Minibinder design against a bacterial DUF1850 domain-containing protein

Target sequence: MRLLARALFVPLGGAIAAALWPVRALEVVDLDGDRLMAVYPAGPFQLRYRHSVYGGLVWEQFTVVGTEILLDSVEAEQEAALEYYGLPQRVTQTAGRYRLSSVRQRFGELVVRATATGQRTLVVGRTSLPLYGQGREGHRVRIRVVRLPAGWLALSIVWEQIRERARP

Starting binder, 87 residues: MKKYYFSVEDDRVILRDEDGNILDEEEVANEHVAKTIFQSNFTANGDNEIDKERMLKFLRRQLRYADPDINPEYRERLLRQIRILES

This is the structural model for those sequences.
Amino acid sequence: MRLLARALFVPLGGAIAAALWPVRALEVVDLDGDRLMAVYPAGPFQLRYRHSVYGGLVWEQFTVVGTEILLDSVEAEQEAALEYYGLPQRVTQTAGRYRLSSVRQRFGELVVRATATGQRTLVVGRTSLPLYGQGREGHRVRIRVVRLPAGWLALSIVWEQIRERARP
Amino acid sequence: MKKYYFSVEDDRVILRDEDGNILDEEEVANEHVAKTIFQSNFTANGDNEIDKERMLKFLRRQLRYADPDINPEYRERLLRQIRILES
Repeated sequence: MRLLARALFVPLGGAIAAALWPVRALEVVDLDGDRLMAVYPAGPFQLRYRHSVYGGLVWEQFTVVGTEILLDSVEAEQEAALEYYGLPQRVTQTAGRYRLSSVRQRFGELVVRATATGQRTLVVGRTSLPLYGQGREGHRVRIRVVRLPAGWLALSIVWEQIRERARP
Repeated sequence: MKKYYFSVEDDRVILRDEDGNILDEEEVANEHVAKTIFQSNFTANGDNEIDKERMLKFLRRQLRYADPDINPEYRERLLRQIRILES
């Protein structure tokens, strides 16, 4: 009895410690609806939207450094949309898109408006999350890096996969 | 020599004078991005004081892109802000 109980206790204790280990995650919250929208492993992501003044699509590329979000580059279908940022970097052009490189702007968090006109969409790896629609018109959406227990992140990922399978 | 200041309050970028009077304001879709871009590109000597020369250069450059037939409201806003900073 005691040998069997000790053999089970050590693996169980290891599993609990691993699940409680803090990891970095990208947290997406509807601030005005007070509702968690998504959680992803911390890593590079893109914010894509339609420019309200000049039209056309804009793609903002971000990386994560510590718990900060770093804007690395911006691409747009319209040059004017990049000039709208007022940044000193040179605009280059390739294959019908304009680009600002090495922007290097740091943020503790991003707060964006979820509008159908802007169609702001968060892209993480191959996953796209529209921030707009579903009763969130005009809502503030916060994107930030947080430290979460590894078990919570794993459960959140599994839950999202279950919801995606259940969609029509 | 007049000095001008900005702030991001709630979902607005607000332009103020030295006495704190609101001279102009506009809604923003990206609160923290707008604040950081303004502080990184348009501030003078620390704080939220606007670098008037850099801001005017930016606004005048934007007029080249703002077509009066397509973007009349944005063009009017640019002209209003230029008048404020030049006064």

The site spans two neighbouring patches of the target. One has the helical residues Glu83, Tyr84 and Tyr85, with Val53 and Tyr54 on a nearby loop. The other is a strand surface that includes Phe107, Val111 and Arg113. All structures and binding effects here are computed, and none has been measured. Each round modifies the baseline, meaning the best design so far.

Round 1. A29S/R61W changes two binder positions. Ala29, in a loop, makes a backbone hydrogen bond with target Arg113, and Arg61, in helix 2, forms a salt bridge with target Glu83. The variant looks like a far worse binder than the baseline in the prediction and is dropped. It has no reliable docked position. Losing the charge pair may matter, but the two replacements cannot be separated.

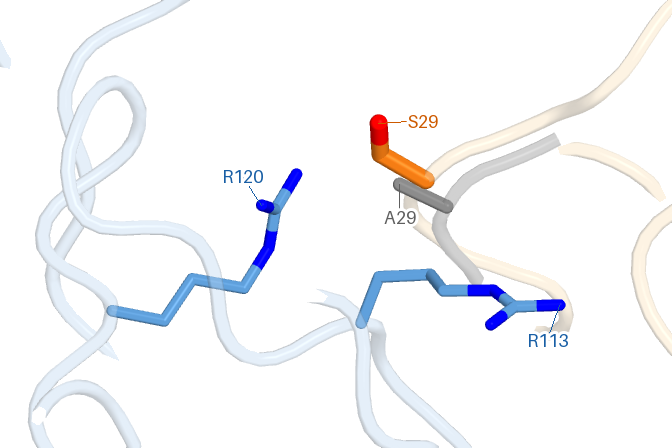
A29S near target Arg113 and Arg120, with the old side chain in gray, the new one in orange and target residues in blue. In every panel, a dashed line is a polar contact in that particular model; a bond that most other predictions lack is treated as absent in the text.

Round 2. F58E puts an acid in binder helix 2, where Phe58 rests against target Tyr84 and Gly86. The bottom line is much poorer predicted binding, so Phe58 stays. The model cannot place this variant with confidence. Glutamate probably fails to replace the ring's flat packing surface, and it brings a negative charge toward target Glu83.

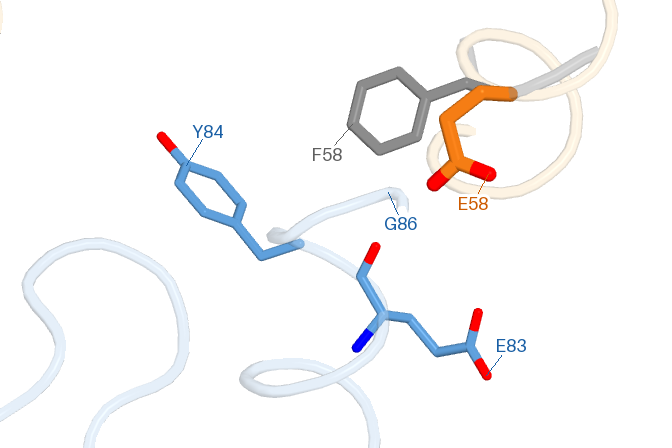
F58E laid onto the earlier design's pose, with target Glu83, Tyr84 and Gly86.

Round 3. V33A shortens a residue of binder helix 1 that touches target Phe107. Following this replacement, the modelled complex shows severely impaired binding, and Val33 is retained. Again no dependable binding mode emerges. Removing two methyl groups may leave a gap in the hydrophobic interface.

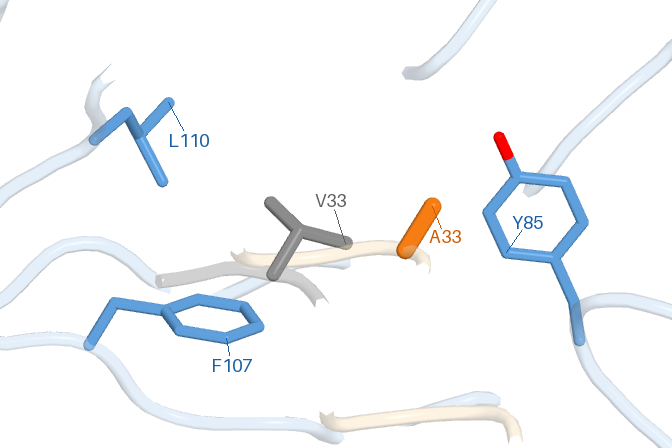
V33A with target Tyr85, Phe107 and Leu110.

Round 4. F58Y adds a hydroxyl to the binder ring lying on target Tyr84 and Gly86. The mutant is expected to bind more tightly than the baseline and takes its place. Tyr58 keeps both contacts and hydrogen-bonds to the backbone of Tyr84. Elsewhere, binder Asp10 gains a salt bridge with target Arg140, and binder Ile37 reaches Tyr84. Taken with round 2, this suggests that the position needs a ring and benefits from a hydrogen-bonding tip.

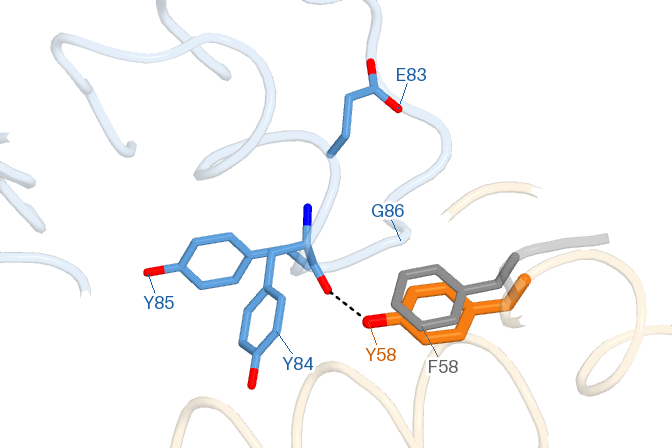
F58Y with target Glu83, Tyr84, Tyr85 and Gly86.

Round 5. T36I/Y65L alters both interface helices. Binder Thr36 contacts target Tyr85, Leu87 and Gln105, while binder Tyr65 lies against target Tyr54, Ala80 and Glu83. The prediction is that the pair strengthens binding, and both replacements enter the baseline. Ile36 keeps the threonine's partners and adds Phe107, whereas Leu65 keeps Tyr54 and Glu83 but gives up Ala80. Isoleucine plausibly suits its largely nonpolar surroundings, though neither replacement can be credited alone.

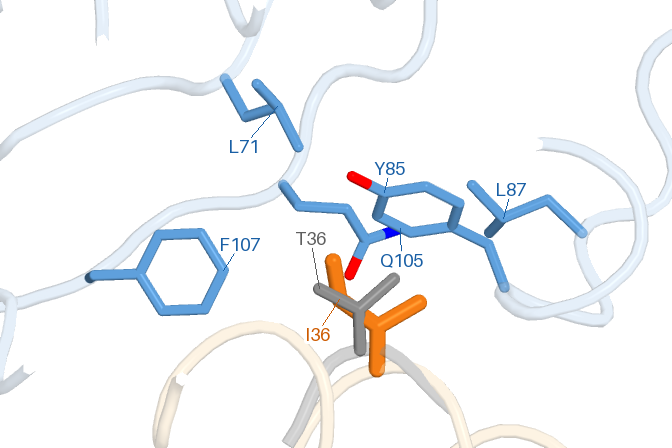
T36I with target Leu71, Tyr85, Leu87, Gln105 and Phe107.

Round 6. I37Y introduces a ring in binder helix 1, where Ile37 packs against target Tyr84 and Tyr85. The modelled variant looks like a much weaker binder than the baseline and is set aside. Tyr37 only grazes Tyr85. Binder Leu65 picks up target Ala80, but the bridge from binder Asp10 to target Arg140 disappears. The long, rigid side chain probably cannot settle where the compact isoleucine fits.

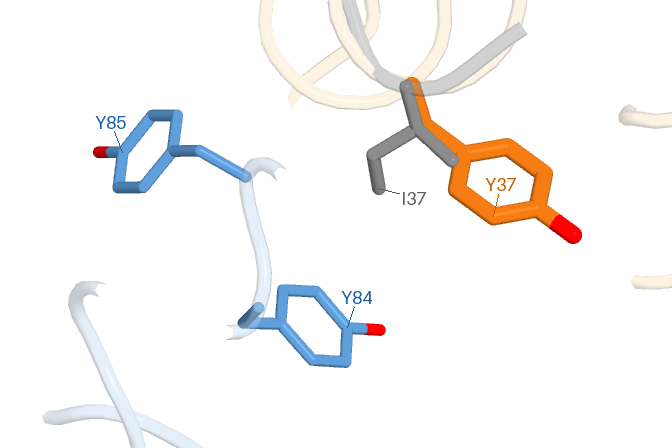
I37Y with target Tyr84 and Tyr85.

Round 7. Q62K replaces a glutamine in binder helix 2 that hydrogen-bonds to target Tyr54 and the Glu83 backbone and also packs on Tyr84. The net result is much poorer computed binding, so Gln62 stays. Lysine keeps only the Tyr84 contact. Binder Leu65 also loses Tyr54, and binder Asp10 loses its salt bridge. An amide can both donate and accept hydrogen bonds, and lysine's charged tip seems a poor substitute.

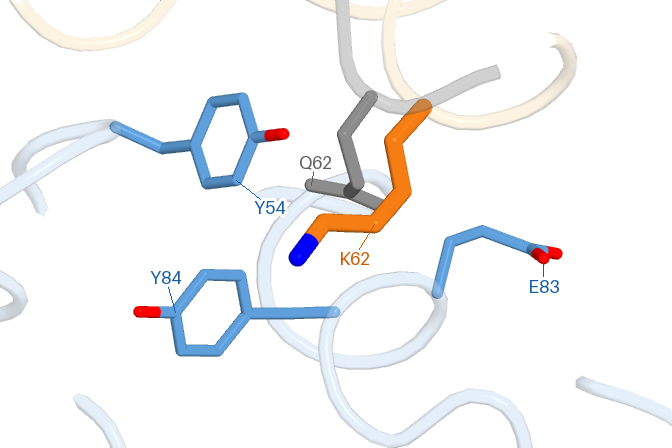
Q62K with target Tyr54, Glu83 and Tyr84.

Round 8. E31D shortens an acid at the start of binder helix 1. Glu31 packs on target Val111, shares a backbone hydrogen bond with it, and sits near the like charge of target Glu109. After the replacement, the complex shows essentially unchanged predicted binding, and the baseline keeps Glu31. Asp31 preserves both interactions, adds another hydrogen bond to the Val111 backbone and no longer approaches Glu109. The main-chain pairing common to both acids may be what counts.

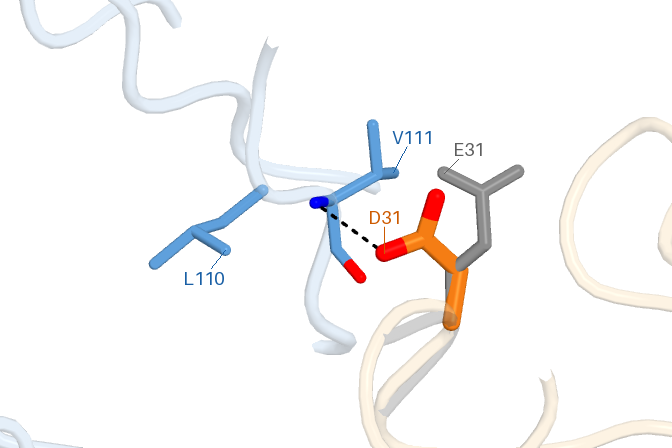
E31D with target Leu110 and Val111.

Round 9. D11S removes a charge from a binder loop, where Asp11 touches target Arg113 and Arg140 and forms a salt bridge with Arg113. This mutant should bind more tightly than the baseline, according to the model, and is carried forward. Ser11 retains only the contact with Arg140. The contacts do not explain the gain, although exposed salt bridges often contribute little because water competes for both charges.

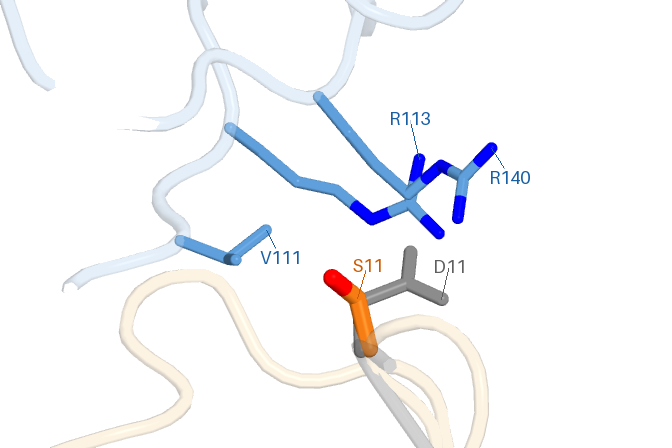
D11S with target Val111, Arg113 and Arg140.

Round 10. Y74W enlarges a ring in binder helix 3 that rests on target Val53 and Tyr84. The model's best guess is that binding stays about the same, so Tyr74 remains. Trp74 keeps both partners and adds packing and a hydrogen bond with target Tyr54. Binder Gln62 gains a backbone hydrogen bond to Tyr54 but stops packing on Tyr84, and binder Glu27 reaches target Arg113. These shifts may roughly cancel, with either ring able to cover the patch.

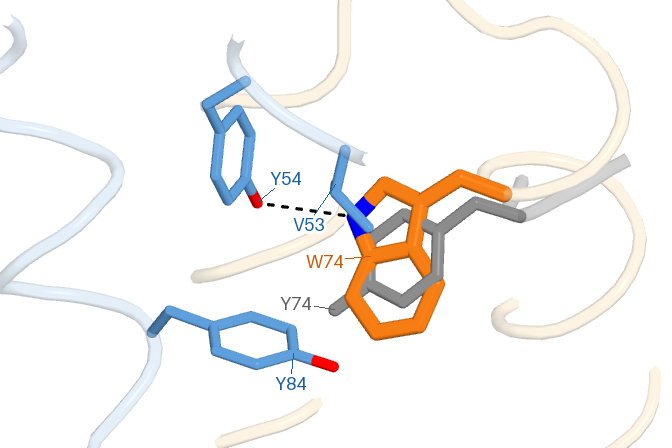
Y74W with target Val53, Tyr54 and Tyr84.

Round 11. Y74E exchanges the same binder ring, over target Val53 and Tyr84, for an acid. The variant is predicted to be a worse binder than the baseline and is not kept. Glu74 still touches Val53 but loses Tyr84. A smaller, charged side chain is probably unable to bridge these two hydrophobic surfaces.

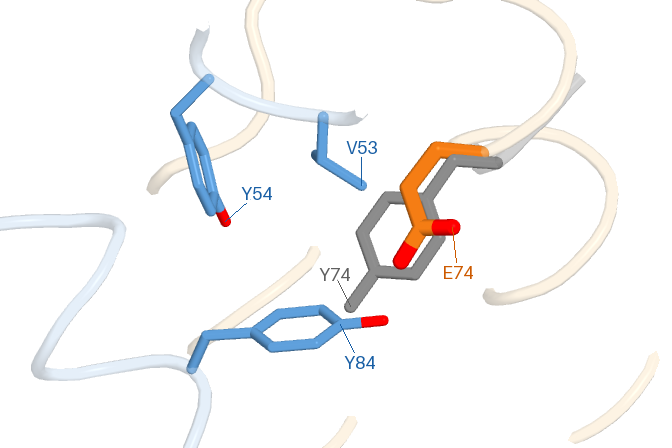
Y74E with target Val53, Tyr54 and Tyr84.

Round 12. I37L swaps binder Ile37, packed against target Tyr84 and Tyr85, for its isomer. The bottom line is poorer predicted binding, and isoleucine stays. Leu37 merely brushes Tyr84, Tyr85 and Gly86. Binder Asn41 gains packing and a hydrogen bond at Gly86, but binder Gln62 loses its bond to the target Glu83 backbone, and binder Glu31 lies near target Glu109. Since tyrosine also packs poorly here, isoleucine's branched shape appears to matter beyond hydrophobicity.

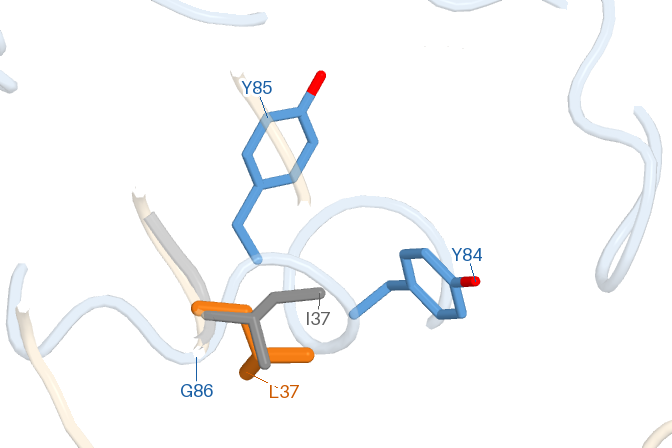
I37L with target Tyr84, Tyr85 and Gly86.

Round 13. A29T/Q62R changes binder Ala29, backbone-paired with target Arg113, and binder Gln62, which engages target Tyr54, Glu83 and Tyr84. With both in place, the modelled complex shows greatly impaired binding, and neither is adopted. Thr29 preserves the backbone bond. Arg62 packs on Glu83 and Tyr84, forms a salt bridge with Glu83 and bonds to the target Ala80 backbone, but loses both of glutamine's hydrogen bonds. Binder Asn30 also parts from target Tyr49, and binder Leu65 from Glu83. This round alone cannot assign the loss to either replacement.

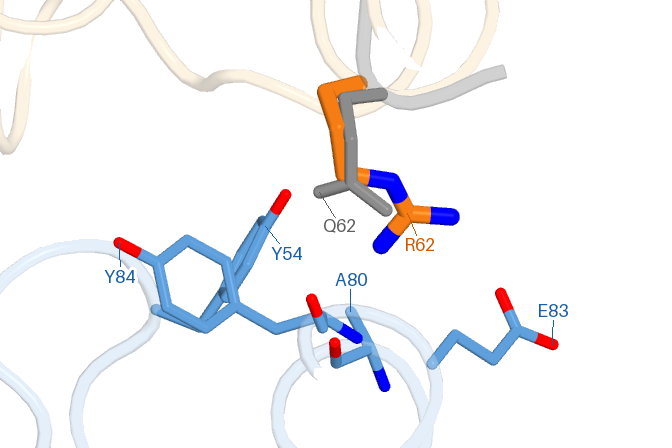
Q62R in the double variant, with target Tyr54, Ala80, Glu83 and Tyr84.

Round 14. Q62R now appears alone, replacing the binder amide that links target Tyr54 to the Glu83 backbone. The mutant is expected to bind far less tightly than the baseline and is dropped, so arginine could by itself account for round 13. Arg62 makes the same contacts as in that round and also bonds to Tyr54, while binder Leu65 loses Tyr54. Every lysine or arginine variant here lacks the bond to the Glu83 backbone and disturbs Leu65. Glutamine's precise fit thus seems worth more than a salt bridge.

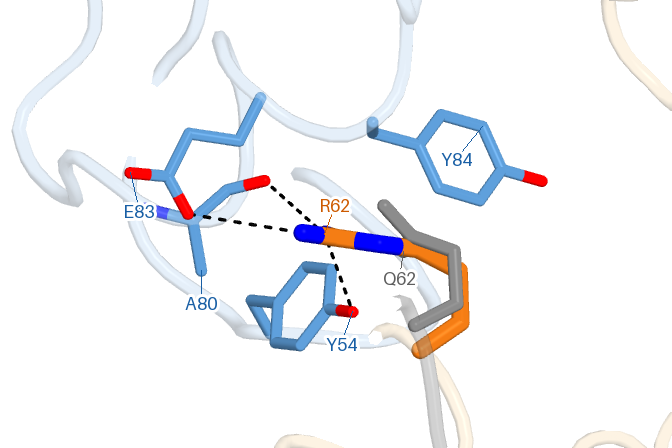
Q62R alone, with target Tyr54, Ala80, Glu83 and Tyr84.

Round 15. H32F replaces a histidine in binder helix 1 that hydrogen-bonds to target Glu60 and packs against Glu60, Phe107 and Leu110. The prediction is that it weakens binding greatly, so His32 stays. Phe32 extends the packing to target Leu47, Phe62 and Val112 but cannot bond to Glu60. Binder Val28 gains a backbone bond to target Arg113, while binder Asn30 loses its bonds to target Tyr49 and Arg120. Covering an acid without a polar partner, and disrupting the neighbouring bonds, probably outweighs the extra packing.

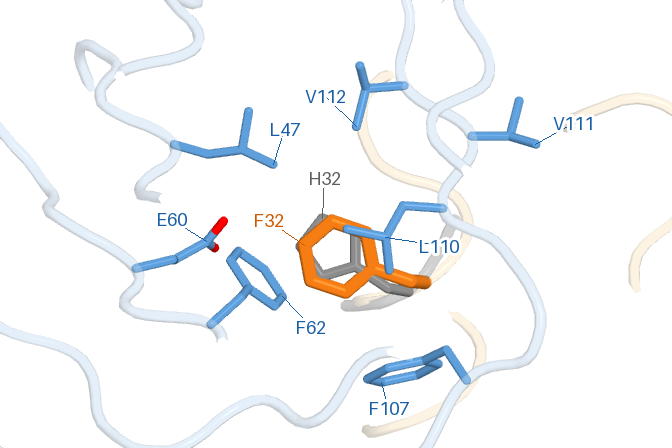
H32F with target Leu47, Glu60, Phe62, Phe107, Leu110 and Val112.

Round 16. Y74M puts a flexible, nonpolar chain in place of the binder ring on target Val53 and Tyr84. In the model, the variant looks like a worse binder than the baseline, which keeps Tyr74. Met74 touches only Val53, as glutamate does, although binder Glu27 gains contact with target Arg113. Only tyrosine and tryptophan reach Tyr84, which suggests that a broad ring is needed.

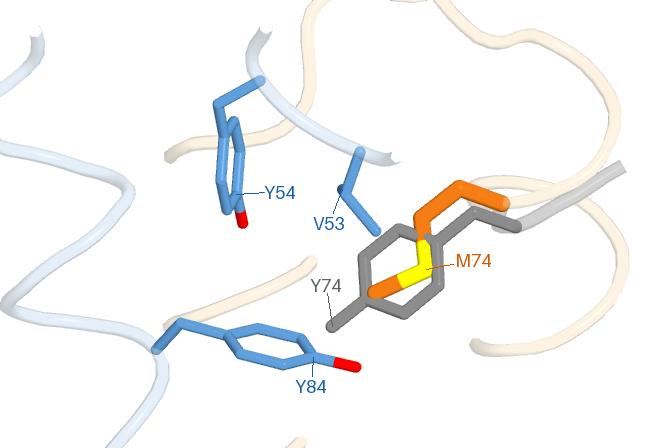
Y74M with target Val53, Tyr54 and Tyr84.

Round 17. R61I/N71L makes two polar binder residues hydrophobic. Arg61 pairs with target Glu83, and Asn71, in a loop, hydrogen-bonds to the backbone of target Ser52. The overall result is much poorer predicted binding, and the pair is discarded. Ile61 has no lasting target contact, Leu71 packs on target Val53 and Tyr54, and binder Leu65 loses Tyr54. The new packing probably fails to repay two lost polar interactions, though their separate costs are unknown.

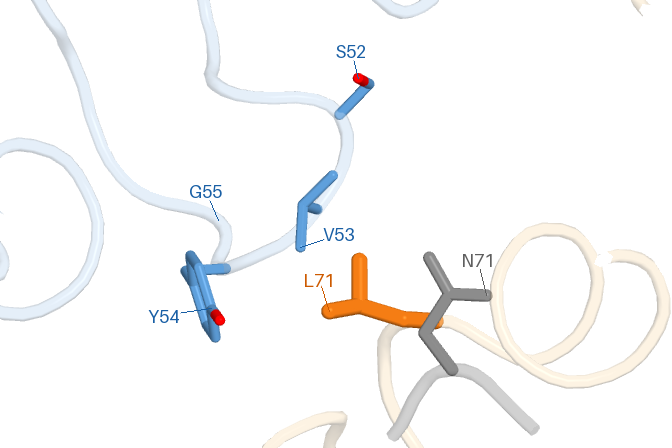
N71L with target Ser52, Val53, Tyr54 and Gly55.

The best design overall is the baseline from round 9, carrying D11S/T36I/F58Y/Y65L. It is predicted to bind far better than the start, with a confidently modelled interface.

Final sequence: MKKYYFSVEDSRVILRDEDGNILDEEEVANEHVAKIIFQSNFTANGDNEIDKERMLKYLRRQLRLADPDINPEYRERLLRQIRILES

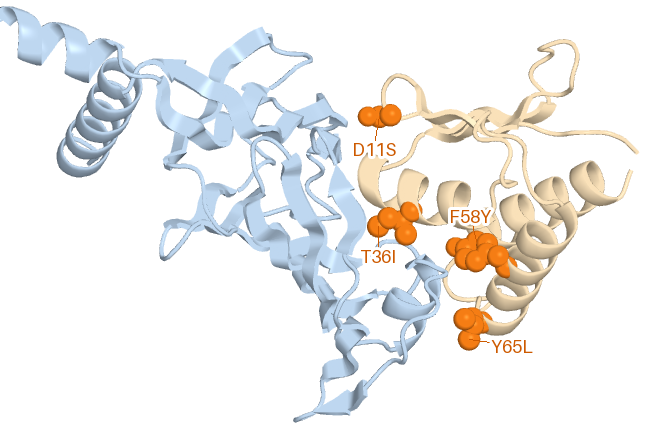
The final complex, with the target in pale blue, the binder in pale orange and side chains that differ from the start as orange spheres.

The predictions favor close packing around target Tyr84 and Tyr85. On the binder, that means valine at 33, isoleucine at 37, a tyrosine at 58 that bonds to the target backbone, and an aromatic ring at 74. Ile36 and Leu65 are favored as a pair.

They also favor well-placed polar groups: binder His32 facing target Glu60, and binder Gln62 linking target Tyr54 with the Glu83 backbone. Binder residues 29 and 31 pair with the target strand through their backbones. Position 31 accepts either acid, and serine is preferred to aspartate at 11. Binder Arg61 and Asn71 seem worth keeping, although they are only changed in double replacements.

The changes to avoid on the binder are acids at 58 or 74, methionine at 74, alanine at 33, leucine or tyrosine at 37, long positive side chains at 62 and phenylalanine at 32. In these models, extra contacts are a poor trade when they cost well-placed hydrogen bonds.